Scientist: The target is a cytochrome P450 family protein from Pentapetalae, possibly just one domain: MVSLTEFSIDMSSRFSCGVARDTISSALTWFFWLLSKNPEAMNKIRQEVNKKMPRFDPADLDKLVYLHGAVCETLRLYPPVPFNHKSPAKPDVLPSGHKVDENWKIVISMYALGRMKSVWGDDAEDFRPERWISYSGRLKQEPSYKFLAFNAGPRACLGKKLTFLQMKTVAAEIIRNYDIKVVEGHKTEPVPSVLFRMQHGLKVNITKI

The starting design is a 71-residue minibinder: MKKYVPYYVIFLVTPENLEPELVSDEYFSDEEIGKTFLLLLRAYVKANEDEAKKSPYLFIFPEDVEEEELQ

Backbone model:
């Protein structure tokens, strides 16, 4: 029995550095939890990786469309930074009719946004990597207000690219080389903090393939 | 082409009452999701407690509506 958090951090350091370690490890922890609940998705990712990236080659990461969709679904359901805020420059009235003044904090919940059926449809609470893939097999483009990746600071775009790169690299290498099983009786609880982390991490048994 | 306009589901936190108050008609139907949301929201208020004592916090999330229906 090992902590997936510690294993994922070790794998991350082998392929990339300079990205926020706690954010990536948290997202990967939820990613593997979601895969443990969705074994068909796990199998699809493994098949894709074995076919399109039989050896590690960063040039092939863009070919892993299903893996990318699975990462998007993870960030939609378990955004590492679950709240983002701004203040009105002057008094304003929101589309809902609520009046706000300057210096109010208007907080958008990425956690709630990712689960809204009016935004995502009746299956909003389901883990469905296919939602990000068009009928032609390519990744869909989504409006920016629906995108749930990291919305932190003026470097959010660069941080988003690095986050996807690191998550796909680590996930592909773990899935290609290992079978990961969550230990029996494992319970998931969020930490009461500003980062959306799994309390105590994810406990797994790892078997090399 | 679909046009998306935010809809806000709103919790209010004020200097007079730091306990989050649901001020919209909508809430999560799944009990576990609602518990997780409130836990995260309370942690956020706690981490920003000094500012929350000075200024109201309005917690919102958008929803799909057609732009032509916006007033």
């Amino acid at each position: 029995m090992v902590s997936l958090t510690e294993f994922s951090i070790d794998m991350s350091s082998r392929f990339s550095c300079g990205v926020a370690r706690d954010t990536i490890s948290s997202a990967l922890t939820w990613f593997f939890w979601l895969l443990s609940k969705n074994p068909e998705a796990m199998n699809k990712i493994r098949q894709e990786v074995n076919k399109k990236m039989p050896r590690f080659d960063p040039a092939d990461l863009d070919k892993l469309v299903y893996l990318h969709g699975a990462v998007c679904e993870t960030l939609r359901l378990y955004p590492p930074v679950p709240f983002n805020h701004k203040s009105p420059a002057k008094p304003d009235v929101l589309p809902s009719g609520h009046k706000v003044d300057e210096n109010w904090k208007i907080v958008i919940s990425m956690y709630a946004l990712g689960r809204m059926k009016s935004v995502w449809g009746d299956d909003a609470e389901d883990f469905r990597p296919e939602r990000w893939i068009s009928y032609s097999g390519r990744l869909k483009q989504e409006p920016s207000y629906k995108f749930l990746a990291f919305n932190a600071g003026p470097r959010a775009c660069l941080g988003k690219k690095l986050t996807f790169l690191q998550m796909k690299t680590v996930a592909a290498e773990i899935i290609r080389n290992y079978d990961i099983k969550v230990v029996e009786g494992h319970k998931t609880e969020p930490v009461p903090s500003v980062l959306f982390r799994m309390q105590h991490g994810l406990k797994v048994n790892i078997t090399k393939i | 082409m679909k046009k998306y306009v935010p809809y806000y589901v709103i919790f209010l936190v004020t200097p007079e009452n730091l306990e989050p108050e649901l001020v919209s008609d909508e809430y999560f139907s799944d009990e576990e999701i609602g518990k997780t949301f409130l836990l995260l929201l309370r942690a956020y208020v706690k981490a920003n407690e000094d500012e929350a004592k000075k200024s109201p916090y309005l917690f919102i999330f958008p929803e799909d509506v057609e732009e032509e229906e916006l007033q």

How does it sit?

Colleague: The binder's second strand pairs with the target's backbone at Lys105 and Val107, while its first helix covers the target's Phe83, Tyr111, Pro192 and Phe196. All structures and effects here are computed, not measured by experiment.

Scientist: Is binding lower or higher with leucine in place of the binder's Ile33, isoleucine in place of Thr36 and alanine in place of Glu51?

Colleague: Much lower, by prediction. All lie in the first helix. Ile33 and Thr36 both rest on the target's Tyr111, while Glu51 only grazes its Lys105. The mutant has no reliable placement, so the cause is unclear.

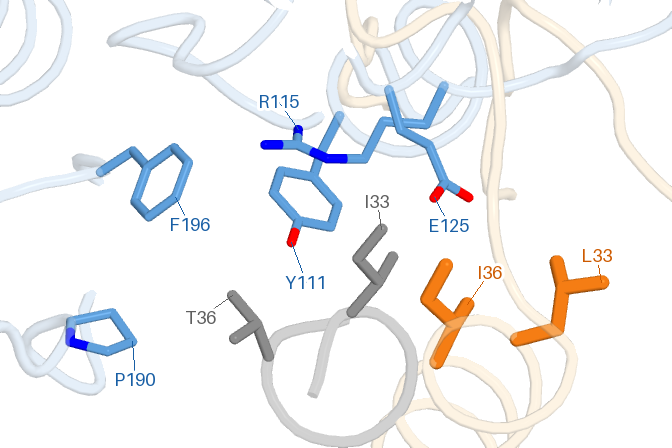
Leu33 and Ile36 overlaid on the earlier pose near target Tyr111, with old side chains gray, new ones orange and target residues blue. The close-ups each come from a single predicted structure, whose polar contacts are dashed; some don't hold up in repeat predictions, and the text doesn't count them.

Scientist: Do leucine in place of Glu51, tyrosine in place of Leu58 and asparagine in place of Ile60 make a stronger or weaker binder?

Colleague: A far weaker one is predicted, with no dependable pose. Leu58 and Ile60, on the pairing strand, cover the target's Ile106, a greasy surface that may suit polar groups poorly.

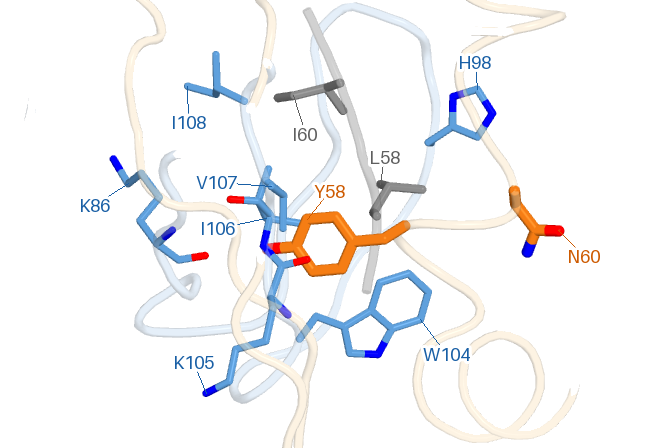
Tyr58 and Asn60 overlaid on the earlier pose near target Trp104, Ile106 and Ile108.

Scientist: Does it stick better with leucine in place of Thr36, isoleucine in place of Ser55 and aspartate in place of Tyr57?

Colleague: No, modelled binding is much worse, and the placement uncertain. Isoleucine cannot reproduce the loop serine's hydrogen bond to the target's Asn103 backbone, and aspartate lacks the ring that lies against its Lys105 and Val107. Either could matter.

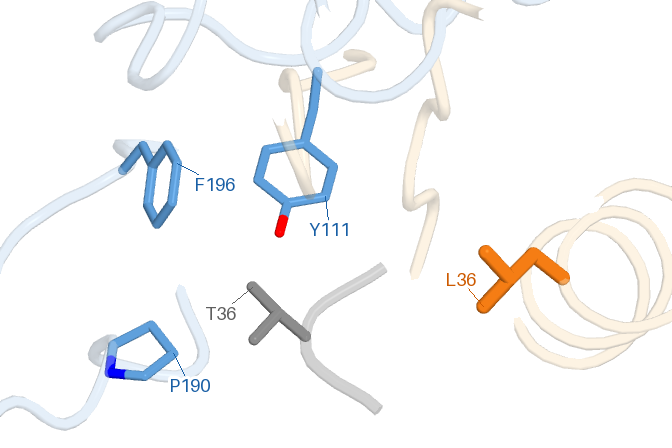
Leu36 overlaid on the earlier pose near target Tyr111 and Phe196.

Scientist: Is binding preserved with leucine in place of Tyr4, tyrosine in place of Phe37 and asparagine in place of Ser55?

Colleague: Preserved and improved, in the prediction, making this the best design so far. The binder shifts. On its first strand, Leu4 reaches the target's Lys117, where tyrosine had no steady partner. Tyr37 keeps the target's Tyr111 and Ala112 but leaves Phe83, which the binder's Phe61 picks up. Asn55 rests against the target's Asn103, and Val23 gains a backbone hydrogen bond to its His98. No single replacement can take the credit.

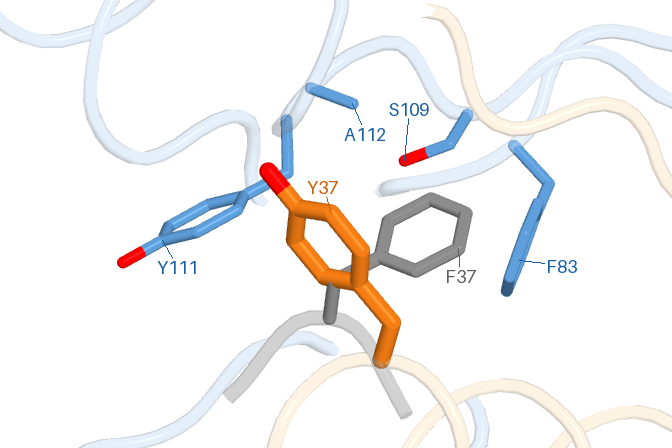
Tyrosine in place of Phe37, with target Phe83, Tyr111 and Ala112.

Scientist: Building on that, do isoleucine in place of Thr36, valine in place of Tyr37 and leucine in place of Asp64 strengthen binding?

Colleague: No, predicted binding gets far weaker, and no pose is convincing. Asp64, on the second strand, hydrogen-bonds to the target's Ser118 and the backbone of Lys117 and Ser118. A leucine side chain cannot, which may explain part of it.

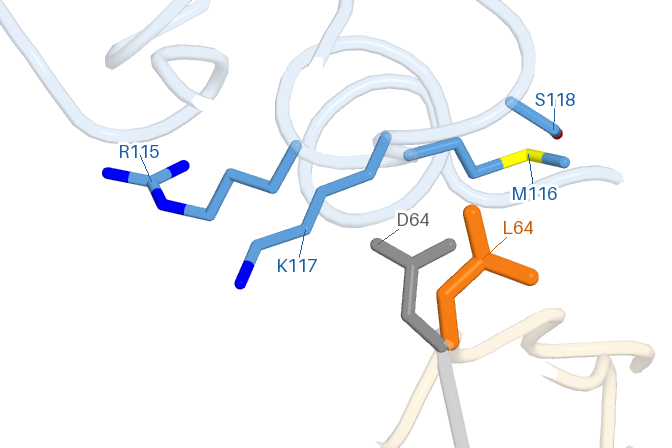
Leucine in place of Asp64, with target Lys117 and Ser118.

Scientist: Is binding lower or higher with alanine in place of Leu4, leucine in place of Pro6 and valine in place of Ala43?

Colleague: Computed binding is much lower, with the pose unresolved. Alanine may be too short to reach the target's Lys117, and valine may crowd the helix against its Pro192. Pro6 only brushes the target.

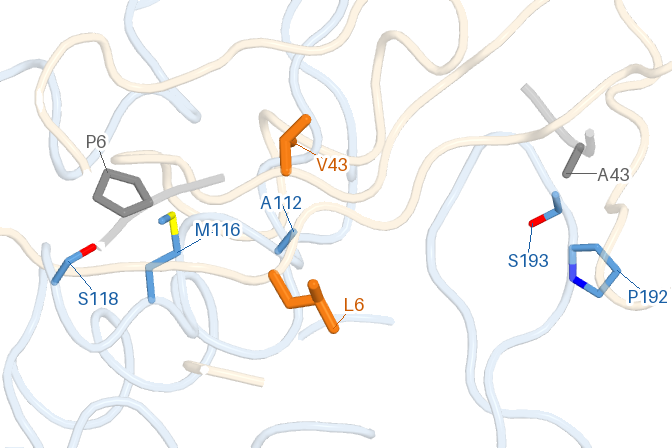
Val43 and Leu6 overlaid on the earlier pose near target Pro192, Met116 and Ser118.

Scientist: Stronger or weaker with tryptophan in place of Leu12, valine in place of Phe61 and arginine in place of Asp64?

Colleague: Weaker, by prediction. The pose shifts, and first-strand Trp12 hardly meets the target's Trp104, which leucine lay against. Val61 trades the target's Phe83 and Ser109 for Ala112. Arg64 finds no lasting partner, plausibly because a long, positive side chain cannot accept hydrogen bonds as aspartate does.

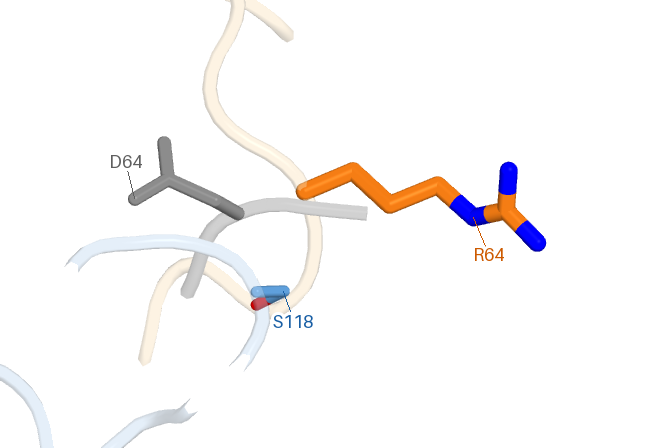
Arginine in place of Asp64 near target Ser118, with the old binder overlaid on the new pose.

Scientist: Does it stick better with glycine in place of Pro6, methionine in place of Leu40 and leucine in place of Phe61?

Colleague: No, binding is expected to worsen. Gly6 loses proline's faint touch, though Met40, in the helix, adds the target's Pro82 and Tyr111. As the pose moves, Leu61 leaves the target's Phe83 for Ala112 and Met116. Both smaller residues at 61 lose Phe83, suggesting the ring helps seat the binder.

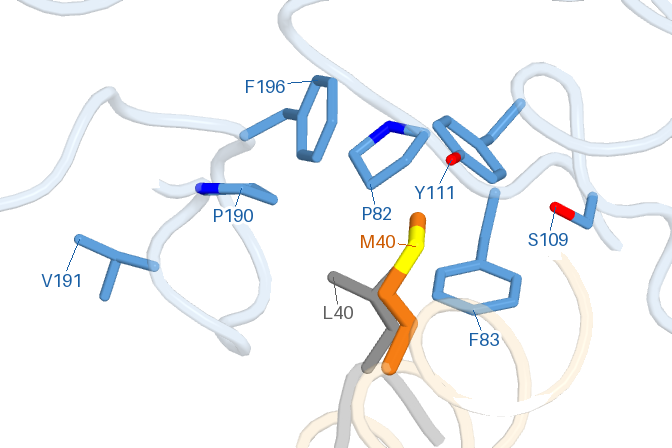
Methionine in place of Leu40, with target Pro82, Phe83, Tyr111 and Phe196.

Scientist: Is binding preserved with isoleucine in place of both Thr36 and Tyr37, and serine in place of Asn55?

Colleague: No, it is predicted to fall sharply, leaving no trustworthy pose. Ile37, like the earlier valine, branches close to the backbone, which may suit the helix poorly beside the target's Tyr111. But both mutants also carry Ile36, and this one changes the loop against the target's Asn103.

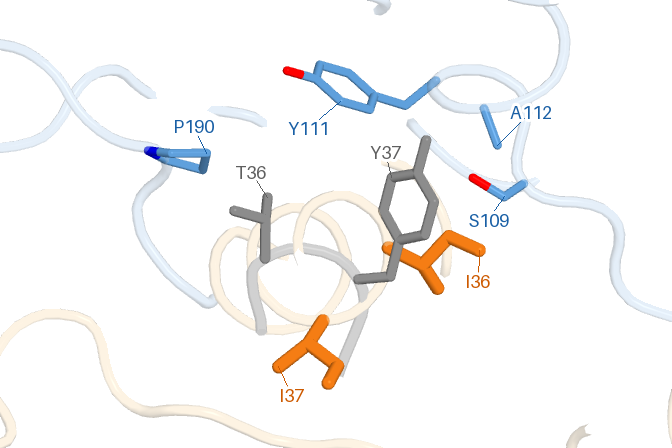
Ile37 and Ile36 overlaid on the earlier pose near target Tyr111 and Ala112.

Scientist: Do asparagine in place of Leu58, methionine in place of Phe59 and tyrosine in place of Asp64 strengthen binding?

Colleague: No, modelled binding gets much weaker, and the binder cannot be placed with confidence. The replacements remove leucine's cover of the target's Trp104, a ring against its Phe83 and Val107, and the carboxylate at its Ser118. Any could contribute.

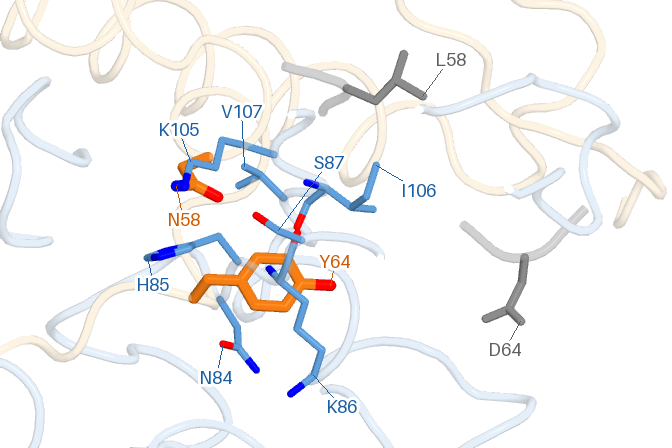
Tyr64 and Asn58 overlaid on the earlier pose, with target Lys105, Ile106 and Val107.

Scientist: Lower or higher with tyrosine in place of both Thr36 and Ala47, and asparagine in place of Ile60?

Colleague: Far lower in the prediction, without a settled pose. Thr36 has no steady contact in the best design so far, and Ala47 just skims the target's Val194, so two large rings may overfill the helix face. Asn60 might also unsettle the backbone pairing with the target's Val107 and Ser109.

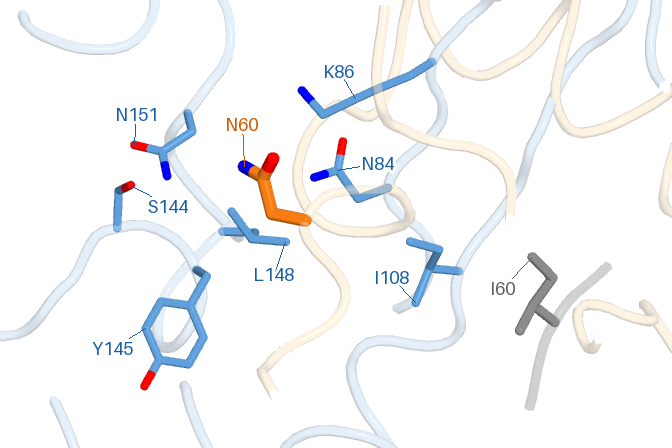
Asn60 overlaid on the earlier pose near target Asn84, Lys86 and Ile108.

Scientist: Stronger or weaker with threonine in place of Val23, leucine in place of Thr36 and isoleucine in place of Asp64?

Colleague: Much weaker, as computed, and the pose is doubtful. Threonine adds polarity where the loop's Val23 meets the target's His98, and isoleucine forfeits aspartate's hydrogen bonds around its Ser118, perhaps the greater cost.

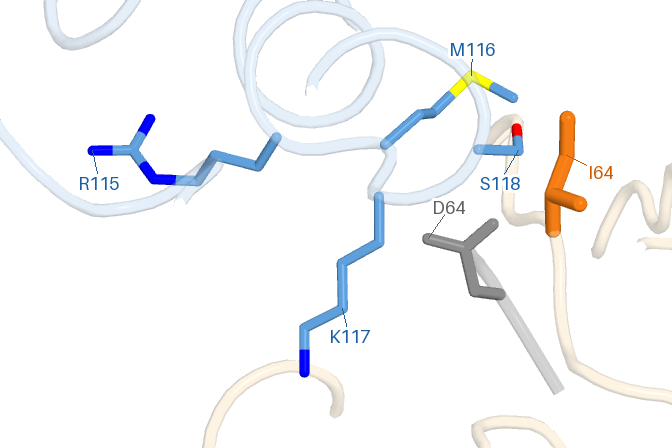
Isoleucine in place of Asp64, with target Met116, Lys117 and Ser118.

Scientist: Does it stick better with isoleucine in place of Leu39, tryptophan in place of Leu40 and serine in place of Tyr44?

Colleague: No, predicted binding is far worse, with no clear placement. Leu39 is peripheral, but tryptophan may be too bulky for Leu40's spot against the target's Phe83 and Phe196. Serine also takes away the helix's ring against Phe83.

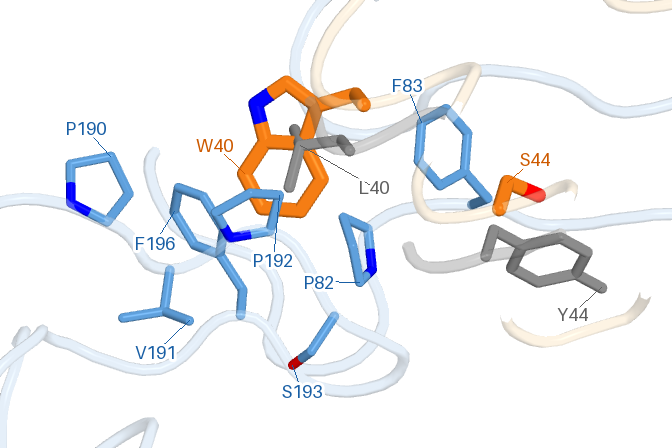
Trp40 and Ser44 replacing leucine and tyrosine, with target Phe83 and Phe196.

Scientist: Is binding preserved with tyrosine in place of Leu39, methionine in place of Ala43 and valine in place of Pro62?

Colleague: No, it is greatly reduced in the model. Tyr39 and Met43 both lie against the target's Pro192, but second-strand Val62 keeps only Met116, losing proline's contact with Ala112 and Leu113. That may contribute, though the contacts hardly explain so large a drop.

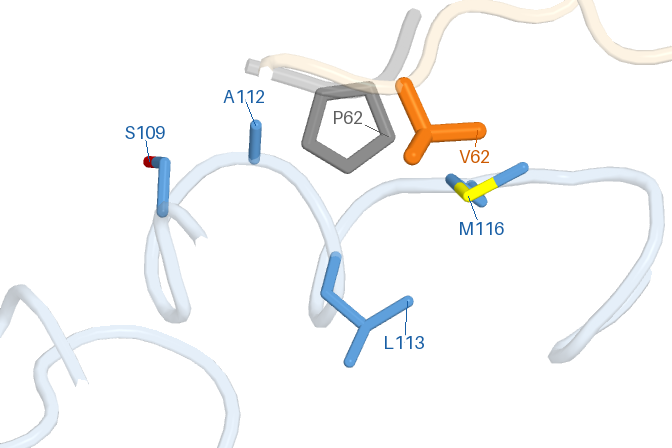
Valine in place of Pro62, with target Ala112, Leu113 and Met116.

Scientist: Do threonine in place of Val23, valine in place of Thr36 and tryptophan in place of Ile60 strengthen binding?

Colleague: No, it is expected to weaken greatly, and no reliable pose emerges. The first two replacements keep their shape but swap polarity. Tryptophan adds bulk where the strand pairs with the target's Val107 and Ser109, possibly disturbing that fit.

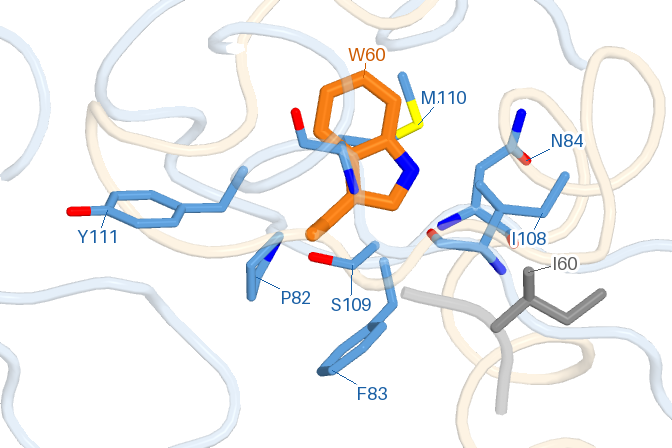
Trp60 overlaid on the earlier pose near target Ile108 and Ser109.

Scientist: Lower or higher with tyrosine in place of Leu4, serine in place of Tyr37 and methionine in place of Leu58?

Colleague: Higher, by prediction, so this becomes the best design so far. The restored Tyr4 now lies along the target's Lys117 and Ser118 and hydrogen-bonds to Asp122. Flexible Met58 keeps the backbone pairing and the target's Trp104, exchanging Ile106 for His98 and Val100. Ser37 only grazes the target's Tyr111, which Thr36 now meets, so a ring at 37 seems dispensable. The gain belongs to the combination.

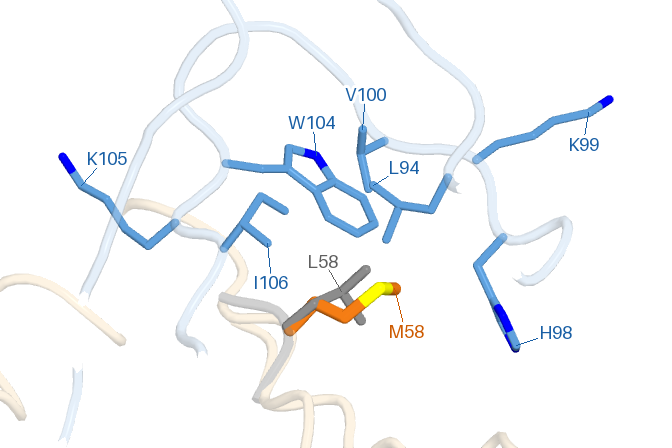
Methionine in place of Leu58, with target His98, Val100, Trp104 and Ile106.

Scientist: From there, stronger or weaker with phenylalanine in place of Tyr4, histidine in place of Tyr57 and phenylalanine in place of Ile60?

Colleague: A far weaker binder is predicted, with an uncertain pose. Phe4 lacks the hydroxyl to bond with the target's Asp122, but leucine managed without one, so the changes on the strand along the target's Val107 may matter more.

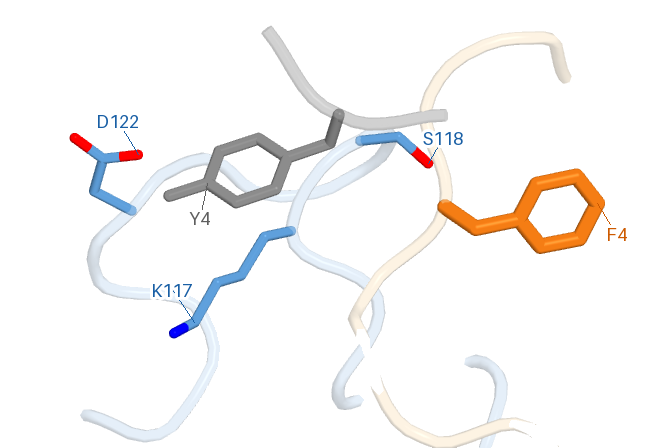
Phe4 overlaid on the earlier pose near target Lys117, Ser118 and Asp122.

Scientist: Which design comes out best?

Colleague: The one with serine in place of the original Phe37, asparagine in place of Ser55 and methionine in place of Leu58: MKKYVPYYVIFLVTPENLEPELVSDEYFSDEEIGKTSLLLLRAYVKANEDEAKKNPYMFIFPEDVEEEELQ

Its interface is confidently modelled, and its predicted binding is far better than the starting design's.

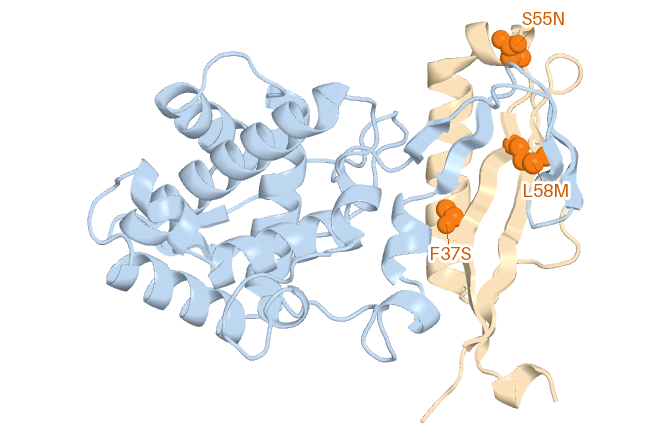
The final complex, with the target pale blue, the binder pale orange and side chains that differ from the start as orange spheres.

Scientist: So what does this target want?

Colleague: The predictions favor a strand paired with the target's Lys105, Val107 and Ser109, carrying rings at binder positions 57, 59 and 61, methionine at 58, isoleucine at 60 and proline at 62. Aspartate at 64 and tyrosine at 4 supply hydrogen bonds around the target's Ser118 and Asp122, and asparagine at 55 meets its Asn103. On the helix, they favor Leu40 and Tyr44 against the target's Phe83, with small residues at 36, 37 and 43.

They disfavor more hydrophobic or bulkier residues at 36, asparagine or rings at 58 and 60, a smaller side chain at 61, and losing the carboxylate at 64. Since every mutant combines replacements, these preferences are inferences.